Scientist: A tryptophan sits on the strands that form this site on a YaeQ family protein from Thalassotalea, facing a 72-residue helical minibinder.

The target is MAQKSTIYKASMQITDLNREIYPHVQLTVARHPSETERRMMLRLLAFAHQYHEQLELCKGISTDDEPDIWVKNYSEEIELWVELGQLDEKRLKKASNRAQKVVIYAYGSASDIWWQKIQHKASQFSNLSVYQINEEQCNALGDLIQRSMELQFTIDGSQIWVGNESTALSIDINLLQDDT

The starting binder is DDERLKELVEALIIVLNFILRFAKNEEYKKEIKELLKEARDLIKKGVTKSDEKTIEKLKREVLSVRRKVFAE

Co-folded model of the target and the binder:
């Protein structure tokens, strides 16, 4: 019997000074027991960073056919594939072949080692951007989790300020590879 | 477009109100409140293209005070 997801509500006010967009979004987010709290919060950060009117959160556990977040067009073509974590070469190739644009947010204590292993292969894909978020900031982001959240995001350059009523933090979105 | 600049000023007000709740230093609180007054006065007056340089300066000041407050 499959384990049940926990349902979270997130009201997100986004101030993206890079793109000059200021959306307010209401999200219902399912977190599967196998997904950590910080991974779920990172999904929300990535959602804000990559905001698009047709952006959709997926199930939060990657499957063969789904990333963490995507944009699809009317023809079911994947315009944007957003995935969190340290993808292996096979997954990276799959995403890059399936979608017009791929964005990865690598995180965790081993992400430097992962990048050293994969960067040569990653550089072969012109549609791929790779970001890294350090361990301490990922953990701090995870600590913001609540069943019902009112979040404010301010995006300026490579930095995202994230906060709720009581806590605010800065997240550095370190660009490791830019698409061409 | 006047609408683009107005949306930016409105967004800066949202950011300033949020920053103010975290500011502990009284000088920073005063700075934030002065920036809020300036931004609100722009909205009340009506934002036009002639305000673009003023609004760009306001944006830089908002980002600067945010960095100060976060460094506390």
């Amino acid at each position: 019997m499959a384990q049940k997801s926990t349902i979270y509500k997130a009201s997100m006010q986004i101030t993206d000074l890079n793109r000059e967009i200021y959306p307010h979004v209401q999200l219902t987010v399912a977190r599967h027991p196998s997904e950590t709290e910080r991974r779920m919060m990172l999904r929300l950060l990535a959602f804000a960073h990559q905001y698009h009117e047709q952006l959709e959160l997926c199930k939060g556990i990657s499957t063969d056919d789904e990333p963490d977040i995507w944009v699809k067009n009317y023809s079911e073509e994947i315009e944007l594939w957003v995935e969190l974590g340290q993808l292996d070469e096979k997954r990276l190739k799959k995403a890059s072949n399936r979608a017009q644009k791929v964005v990865i947010y690598a995180y965790g204590s081993a992400s430097d080692i992962w990048w050293q292993k994969i960067q040569h292969k990653a550089s072969q894909f012109s549609n791929l951007s790779v970001y890294q978020i350090n361990e301490e900031q990922c953990n701090a982001l995870g600590d913001l989790i609540q069943r019902s959240m009112e979040l404010q995001f301010t995006i300026d350059g490579s930095q995202i300020w994230v906060g709720n009523e009581s806590t605010a933090l800065s997240i550095d979105i370190n660009l490791l590879q830019d698409d061409t | 477009d006047d609408e683009r600049l107005k949306e930016l000023v409105e967004a800066l007000i949202i950011v300033l109100n949020f920053i103010l709740r975290f500011a502990k230093n009284e000088e920073y609180k005063k700075e934030i409140k002065e920036l809020l007054k300036e931004a609100r006065d722009l909205i009340k007056k009506g934002v036009t293209k002639s305000d673009e340089k003023t609004i760009e300066k306001l944006k830089r000041e908002v980002l600067s005070v945010r960095r100060k407050v976060f460094a506390e």

Colleague: That is the target's Trp161, and the binder's first and third helices both reach it. All structures and outcomes here come from computation, not experiment.

Scientist: Take F22H with F70V. In the binder's first helix, Phe22 lies against the target's Ser166, Thr167 and Ala168; in its third, Phe70 touches Trp161, Leu169 and Ser170. How would this mutant fare?

Colleague: Likely better, by prediction, so it becomes the parent sequence, our baseline. His22 keeps those neighbours, reaches Trp161 and hydrogen-bonds to the target's Asn164 backbone, while Val70 rests on Trp161. A polar ring may suit that loop, but neither edit can be credited alone.

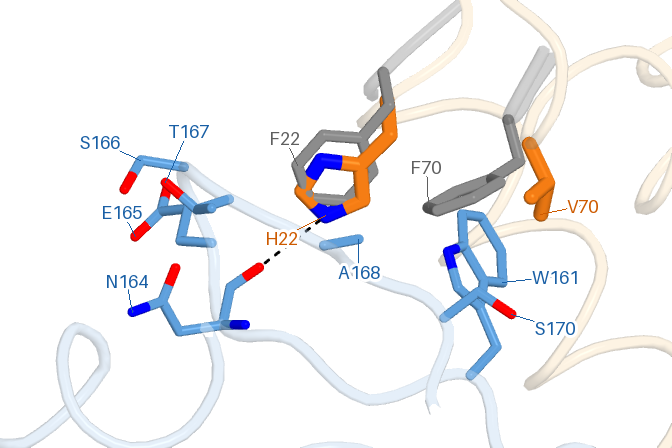
F22H and F70V near the target's Trp161 and Asn164, with old side chains gray, new ones orange and target residues blue. Only one of the repeated predictions is pictured each time, with dashes for its possible hydrogen bonds; the text follows the consensus of the predictions, so the two can differ.

Scientist: Also in the first helix, Glu7 touches the target's Tyr22, and Ile14 its Gln13. Do E7R and I14R strengthen binding?

Colleague: No, predicted binding matches the parent sequence, which stays. Each arginine keeps the same partner, so these spots seem tolerant.

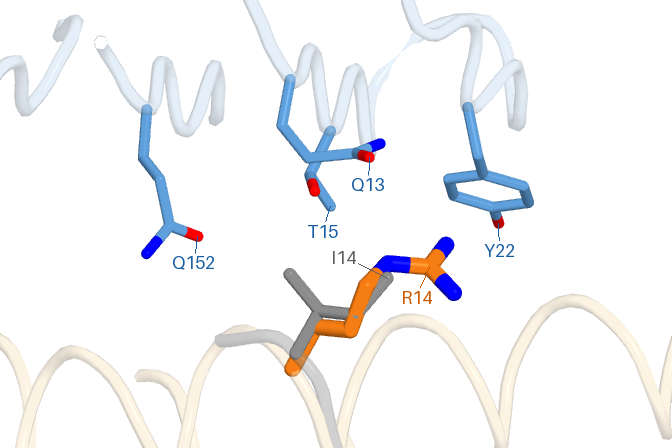
I14R beside the target's Gln13, Thr15 and Gln152.

Scientist: Near the binder's N-terminus, Arg4 forms a salt bridge with the target's Glu20. Would R4L outcompete the parent sequence?

Colleague: No, it is predicted to lose. Leu4 finds no lasting contact, presumably because it has no charge to attract Glu20.

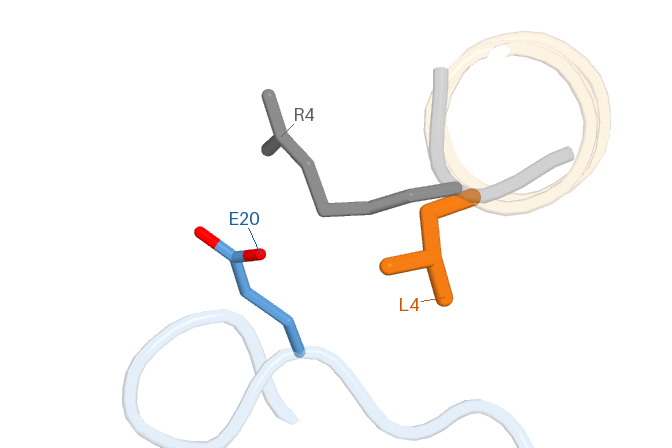
R4L near the target's Glu20.

Scientist: Next door, the binder's Glu3 has no steady target contact. Is E3L tighter, looser or the same?

Colleague: The same, as modelled. Leu3 stays clear of the target too, so we keep glutamate.

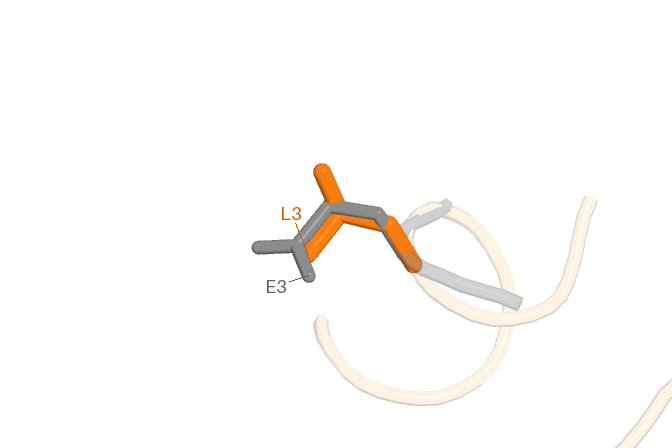
E3L, with no target residue near enough to draw.

Scientist: Arg66, in the third helix, makes a salt bridge with the target's Asp156, hydrogen-bonds to Gln159 and leans on Trp161. Would R66L hurt the grip?

Colleague: No, it is predicted to improve it, and this mutant becomes the parent sequence. Leu66 packs against Thr154 and Trp161. The binder's Leu63 and Arg67 now meet that tryptophan, though Phe18 and Ile19 leave it, and Ile14 gains a backbone hydrogen bond to the target's Gln152. Snug nonpolar packing apparently outweighs the lost polar bonds.

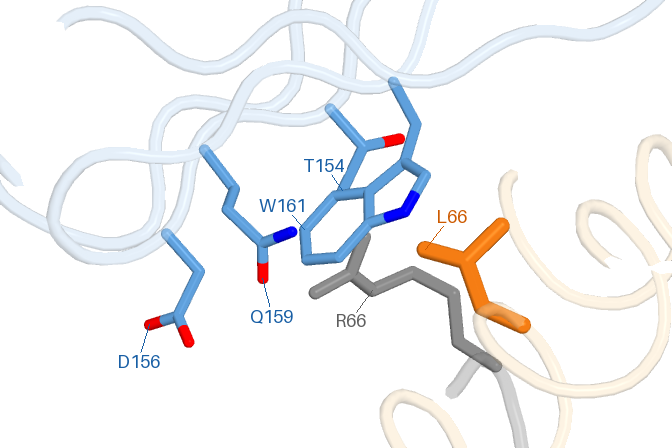
R66L among the target's Thr154, Asp156, Gln159 and Trp161.

Scientist: The first helix's Phe18 covers the target's Gln152, Gly163 and Ala168, and Leu66 covers Thr154 and Trp161. How would F18L with L66A fare?

Colleague: Likely far worse, the prediction says. Leu18 retains only Gln152, and Ala66 only Trp161. Shrinking both probably leaves the strands poorly covered.

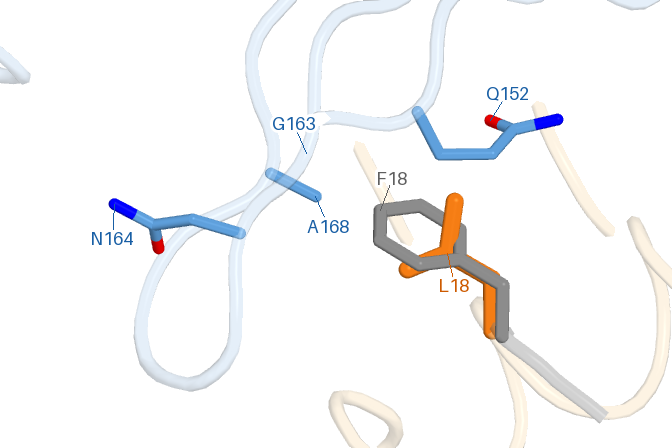
F18L near the target's Gln152, Gly163 and Ala168.

Scientist: In the third helix, Leu63 touches the target's Leu17, Asp156 and Trp161, and Val70 touches Trp161, Ala168 and Leu169. Do L63V and V70I strengthen binding?

Colleague: No, computed binding is level, so neither is kept. Ile70 holds the same partners, while Val63 holds only Asp156. Modest nonpolar swaps seem acceptable, though one could mask the other.

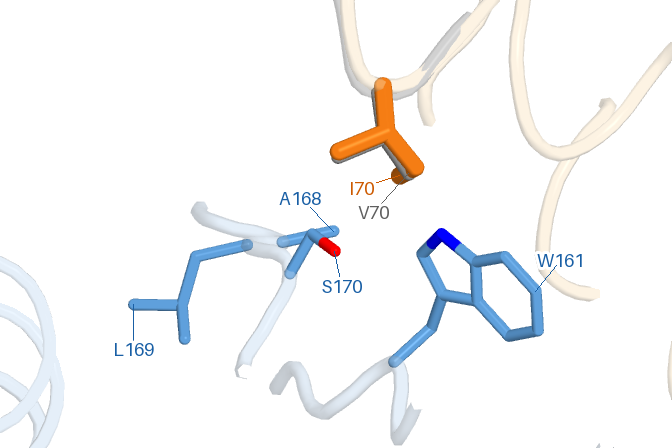
V70I by the target's Trp161, Ala168 and Leu169.

Scientist: Would F18L alone, replacing the ring over Gln152, Gly163 and Ala168, outcompete the parent sequence?

Colleague: No, it is expected to lose, though by less than with L66A. Leu18 again reaches only Gln152. Glycine has no side chain, so a broad ring can probably lie over Gly163 in a way leucine cannot.

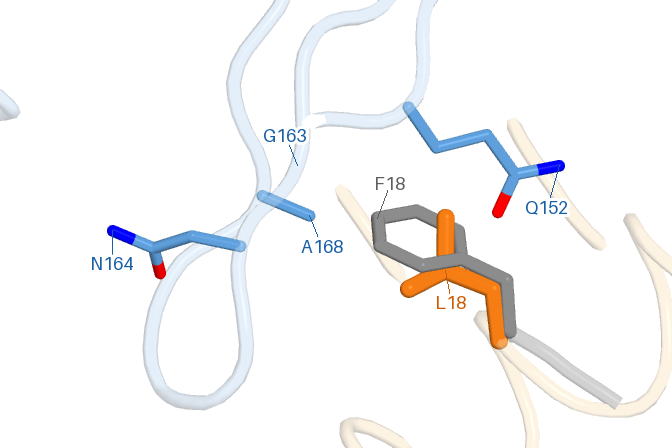
F18L alone, facing the target's Gln152, Gly163 and Ala168.

Scientist: Ile14 touches the target's Gln13 and bonds through its backbone to Gln152; Leu63 meets Leu17, Asp156 and Trp161. What is the verdict on I14S with L63Y?

Colleague: Much looser, by prediction. Ser14 hydrogen-bonds to Gln152 but leaves Gln13, and Tyr63 keeps only Leu17. The binder's Leu66, Arg67 and Val70 also shed contacts, so tyrosine may unseat the third helix, though serine could share the blame.

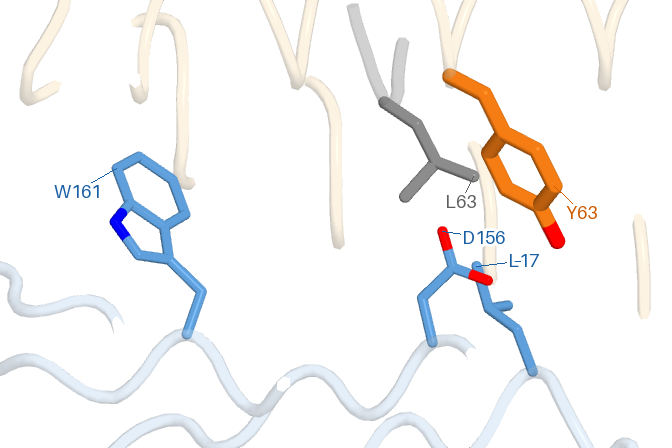
L63Y near the target's Leu17, Asp156 and Trp161.

Scientist: Would I14V, trimming that residue beside Gln13 and Gln152, hurt the grip?

Colleague: No, predicted binding holds steady, and the parent sequence stands. Val14 only grazes both glutamines, suggesting that those contacts contribute little.

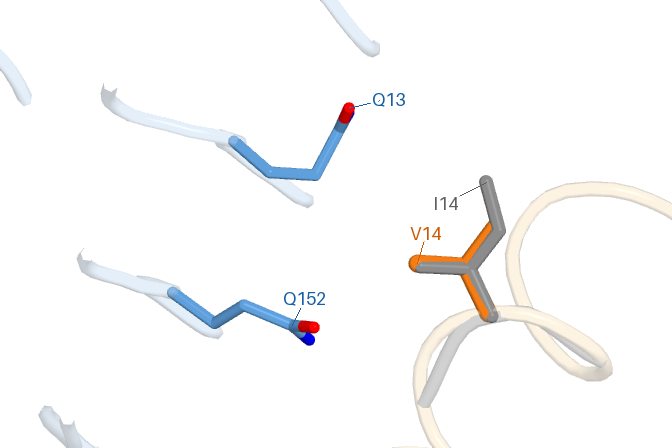
I14V beside the target's Gln13 and Gln152.

Scientist: The binder's Arg67 pairs with the target's Asp156 and leans on Trp161, while Phe18 covers Gln152, Gly163 and Ala168. How would F18Y with R67N fare?

Colleague: Likely on par in the model, so neither carries forward. Tyr18 still covers Gln152 and Gly163 and hydrogen-bonds to the Asn164 backbone. Asn67 gives up the salt bridge but packs against Trp161 and hydrogen-bonds to it. The retained ring and new bonds may offset the losses.

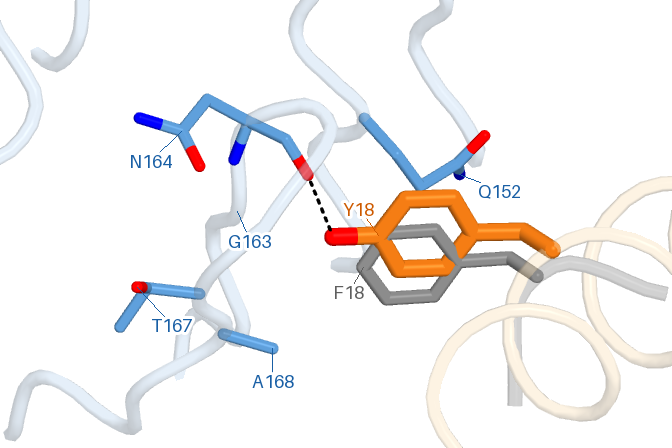
F18Y near the target's Gln152, Gly163 and Asn164.

Scientist: The first helix's Ala11 touches the target's Tyr22, and Val70 sits against Trp161, Ala168 and Leu169. Do A11D and V70A strengthen binding?

Colleague: No, predicted binding weakens sharply. Asp11 keeps Tyr22 and hydrogen-bonds to Thr15, but Ala70 holds only Trp161, which the binder's Leu63 and Arg67 leave. Both a partly buried charge and thinner packing could be responsible.

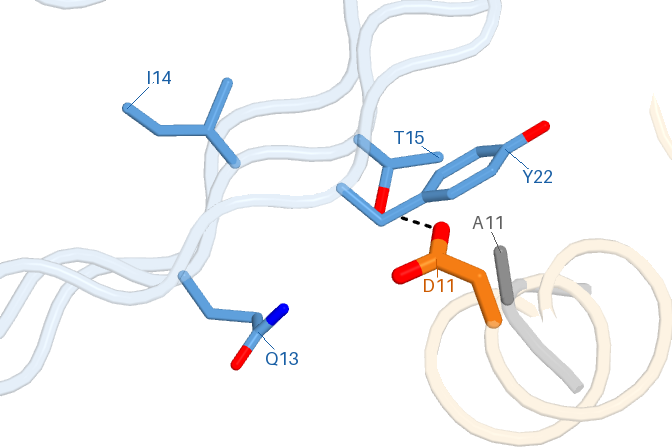
A11D by the target's Thr15 and Tyr22.

Scientist: Val15, in the first helix, rests on the target's Thr15. Would V15Q with V70E, at that spot by Trp161, Ala168 and Leu169, outcompete the parent sequence?

Colleague: No, it is predicted to lose badly. Gln15 hydrogen-bonds to Gln152 and Thr154, while Glu70 touches Trp161 and Ser170 but leaves Ala168 and Leu169. The new bonds may not repay the cost of stripping water from these polar groups.

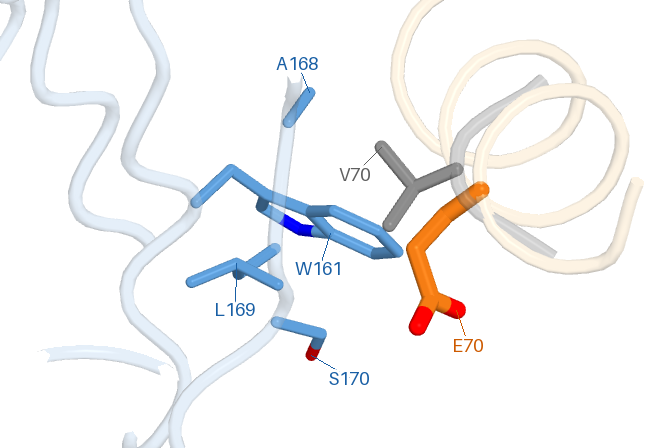
V70E near the target's Trp161, Leu169 and Ser170.

Scientist: His22 bonds to the target's Asn164 backbone and touches Ser166 through Ala168; Leu66 meets Thr154 and Trp161. Is H22F with L66Q tighter, looser or the same?

Colleague: Looser, as computed. Phe22 lies along the loop from Asn164 to Thr167 but cannot make histidine's bond. Gln66 keeps both partners and adds a hydrogen bond to Thr154. The lost loop bond or the added polarity beside Trp161 could explain it.

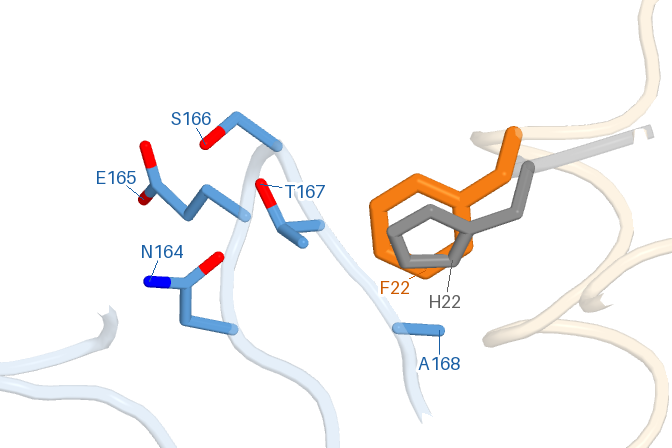
H22F along the target's Asn164 to Ala168.

Scientist: Would R4K, at the salt bridge with the target's Glu20, hurt the grip?

Colleague: No, binding is expected to hold, and arginine stays. Lys4 only brushes Glu20, yet leucine did worse here, so a nearby positive charge may be enough.

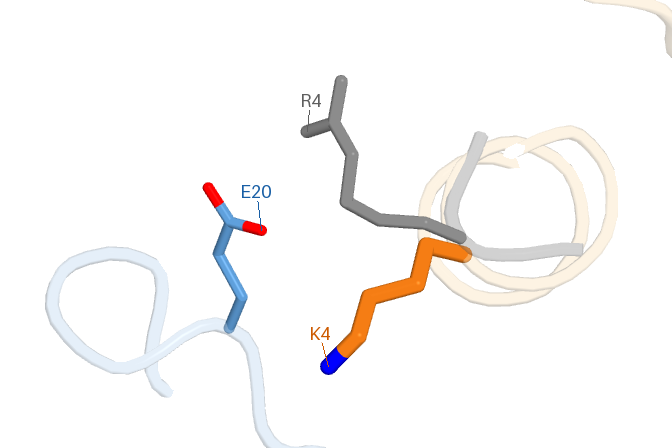
R4K near the target's Glu20.

Scientist: How would F18H with L63R fare, replacing the ring over Gln152, Gly163 and Ala168 and the leucine against Leu17, Asp156 and Trp161?

Colleague: Likely worse, by prediction. His18 hydrogen-bonds to Gln152 and touches Trp161 but leaves Gly163 and Ala168. Arg63 forms a salt bridge with Asp156 but abandons Leu17 and Trp161. Polar gains seem not to cover the lost packing.

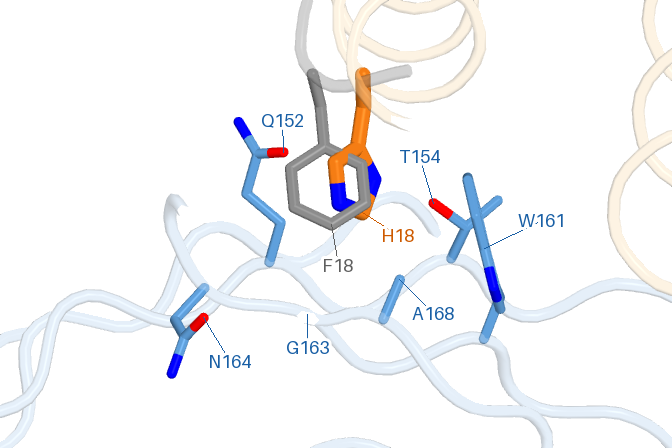
F18H among the target's Gln152, Trp161 and Gly163.

Scientist: Leu63 and Leu66 together cover the target's Leu17, Thr154, Asp156 and Trp161. Do L63E and L66Y strengthen binding?

Colleague: No, modelled binding is far weaker. Glu63 scarcely reaches Leu17, and Tyr66 spreads over Thr154, Asp156 and Trp161, while the binder's Arg67 and Val70 lose packing. Asp156 may repel the glutamate, and tyrosine may crowd its neighbours.

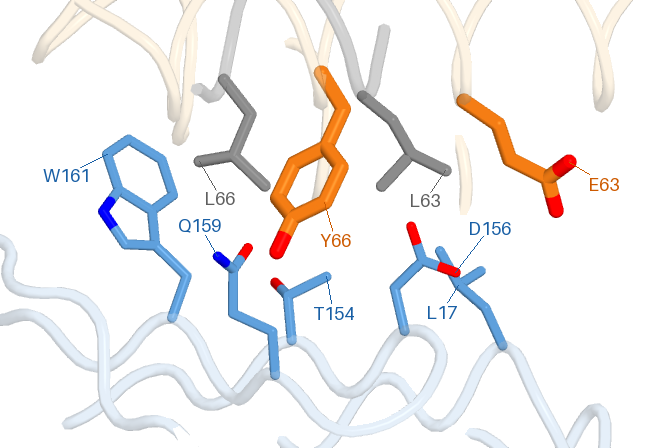
L66Y and L63E by the target's Leu17, Thr154, Asp156 and Trp161.

Scientist: Would R4E with F18S, changing Glu20's salt-bridge partner and the ring over Gln152, Gly163 and Ala168, outcompete the parent sequence?

Colleague: No, it is predicted to lose by a wide margin. Glu4 has no lasting contact, and Ser18 hardly meets Gln152. Like charges probably repel at Glu20, and serine looks too small to replace the ring.

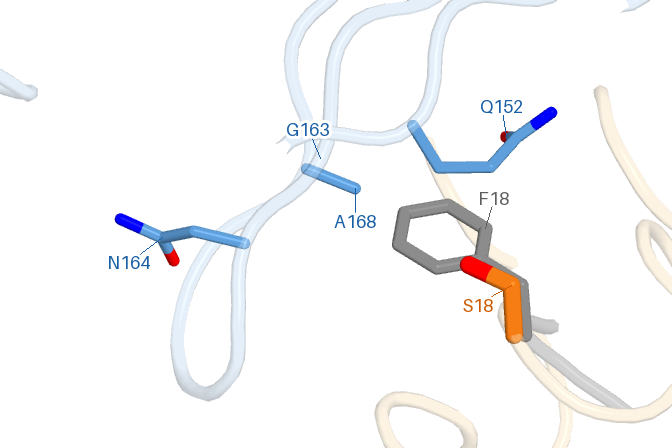
F18S facing the target's Gln152, Gly163 and Ala168.

Scientist: Which design comes out best overall?

Colleague: The one carrying F22H, R66L and F70V. It is predicted to bind far better than the start, with a confidently modelled interface.

Its sequence is DDERLKELVEALIIVLNFILRHAKNEEYKKEIKELLKEARDLIKKGVTKSDEKTIEKLKREVLSVLRKVVAE

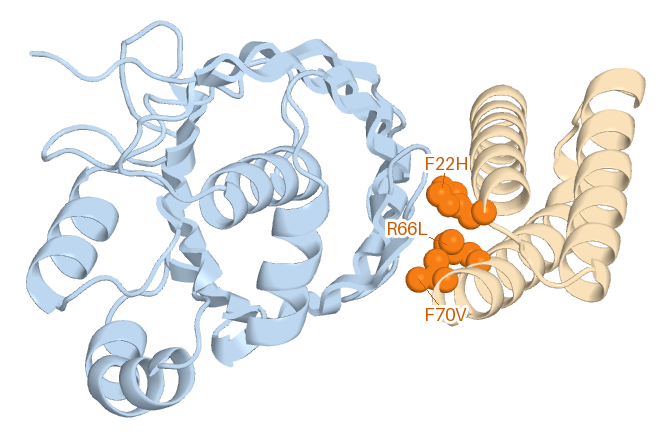
The final complex, with the target pale blue, the binder pale orange and side chains that differ from the start as orange spheres.

Scientist: So what does this target want from a binder?

Colleague: The predictions favor medium-sized nonpolar side chains at binder positions 63, 66 and 70, gathered around the target's Trp161, with leucine at 66 the clearest single gain. They favor phenylalanine, or perhaps tyrosine, at 18 over Gly163, a positive charge at 4 near Glu20 and, less certainly, histidine at 22 to bond with the Asn164 backbone. Positions 3, 7 and 14 look more forgiving.

They disfavor shrinking the ring at 18 or removing the charge at 4. On evidence from paired edits only, they also disfavor tyrosine or charge at 63, alanine, glutamine or tyrosine at 66, alanine or glutamate at 70, and polar replacements at 11 and 15. On these strands, an extra hydrogen bond seldom appears to make up for lost packing.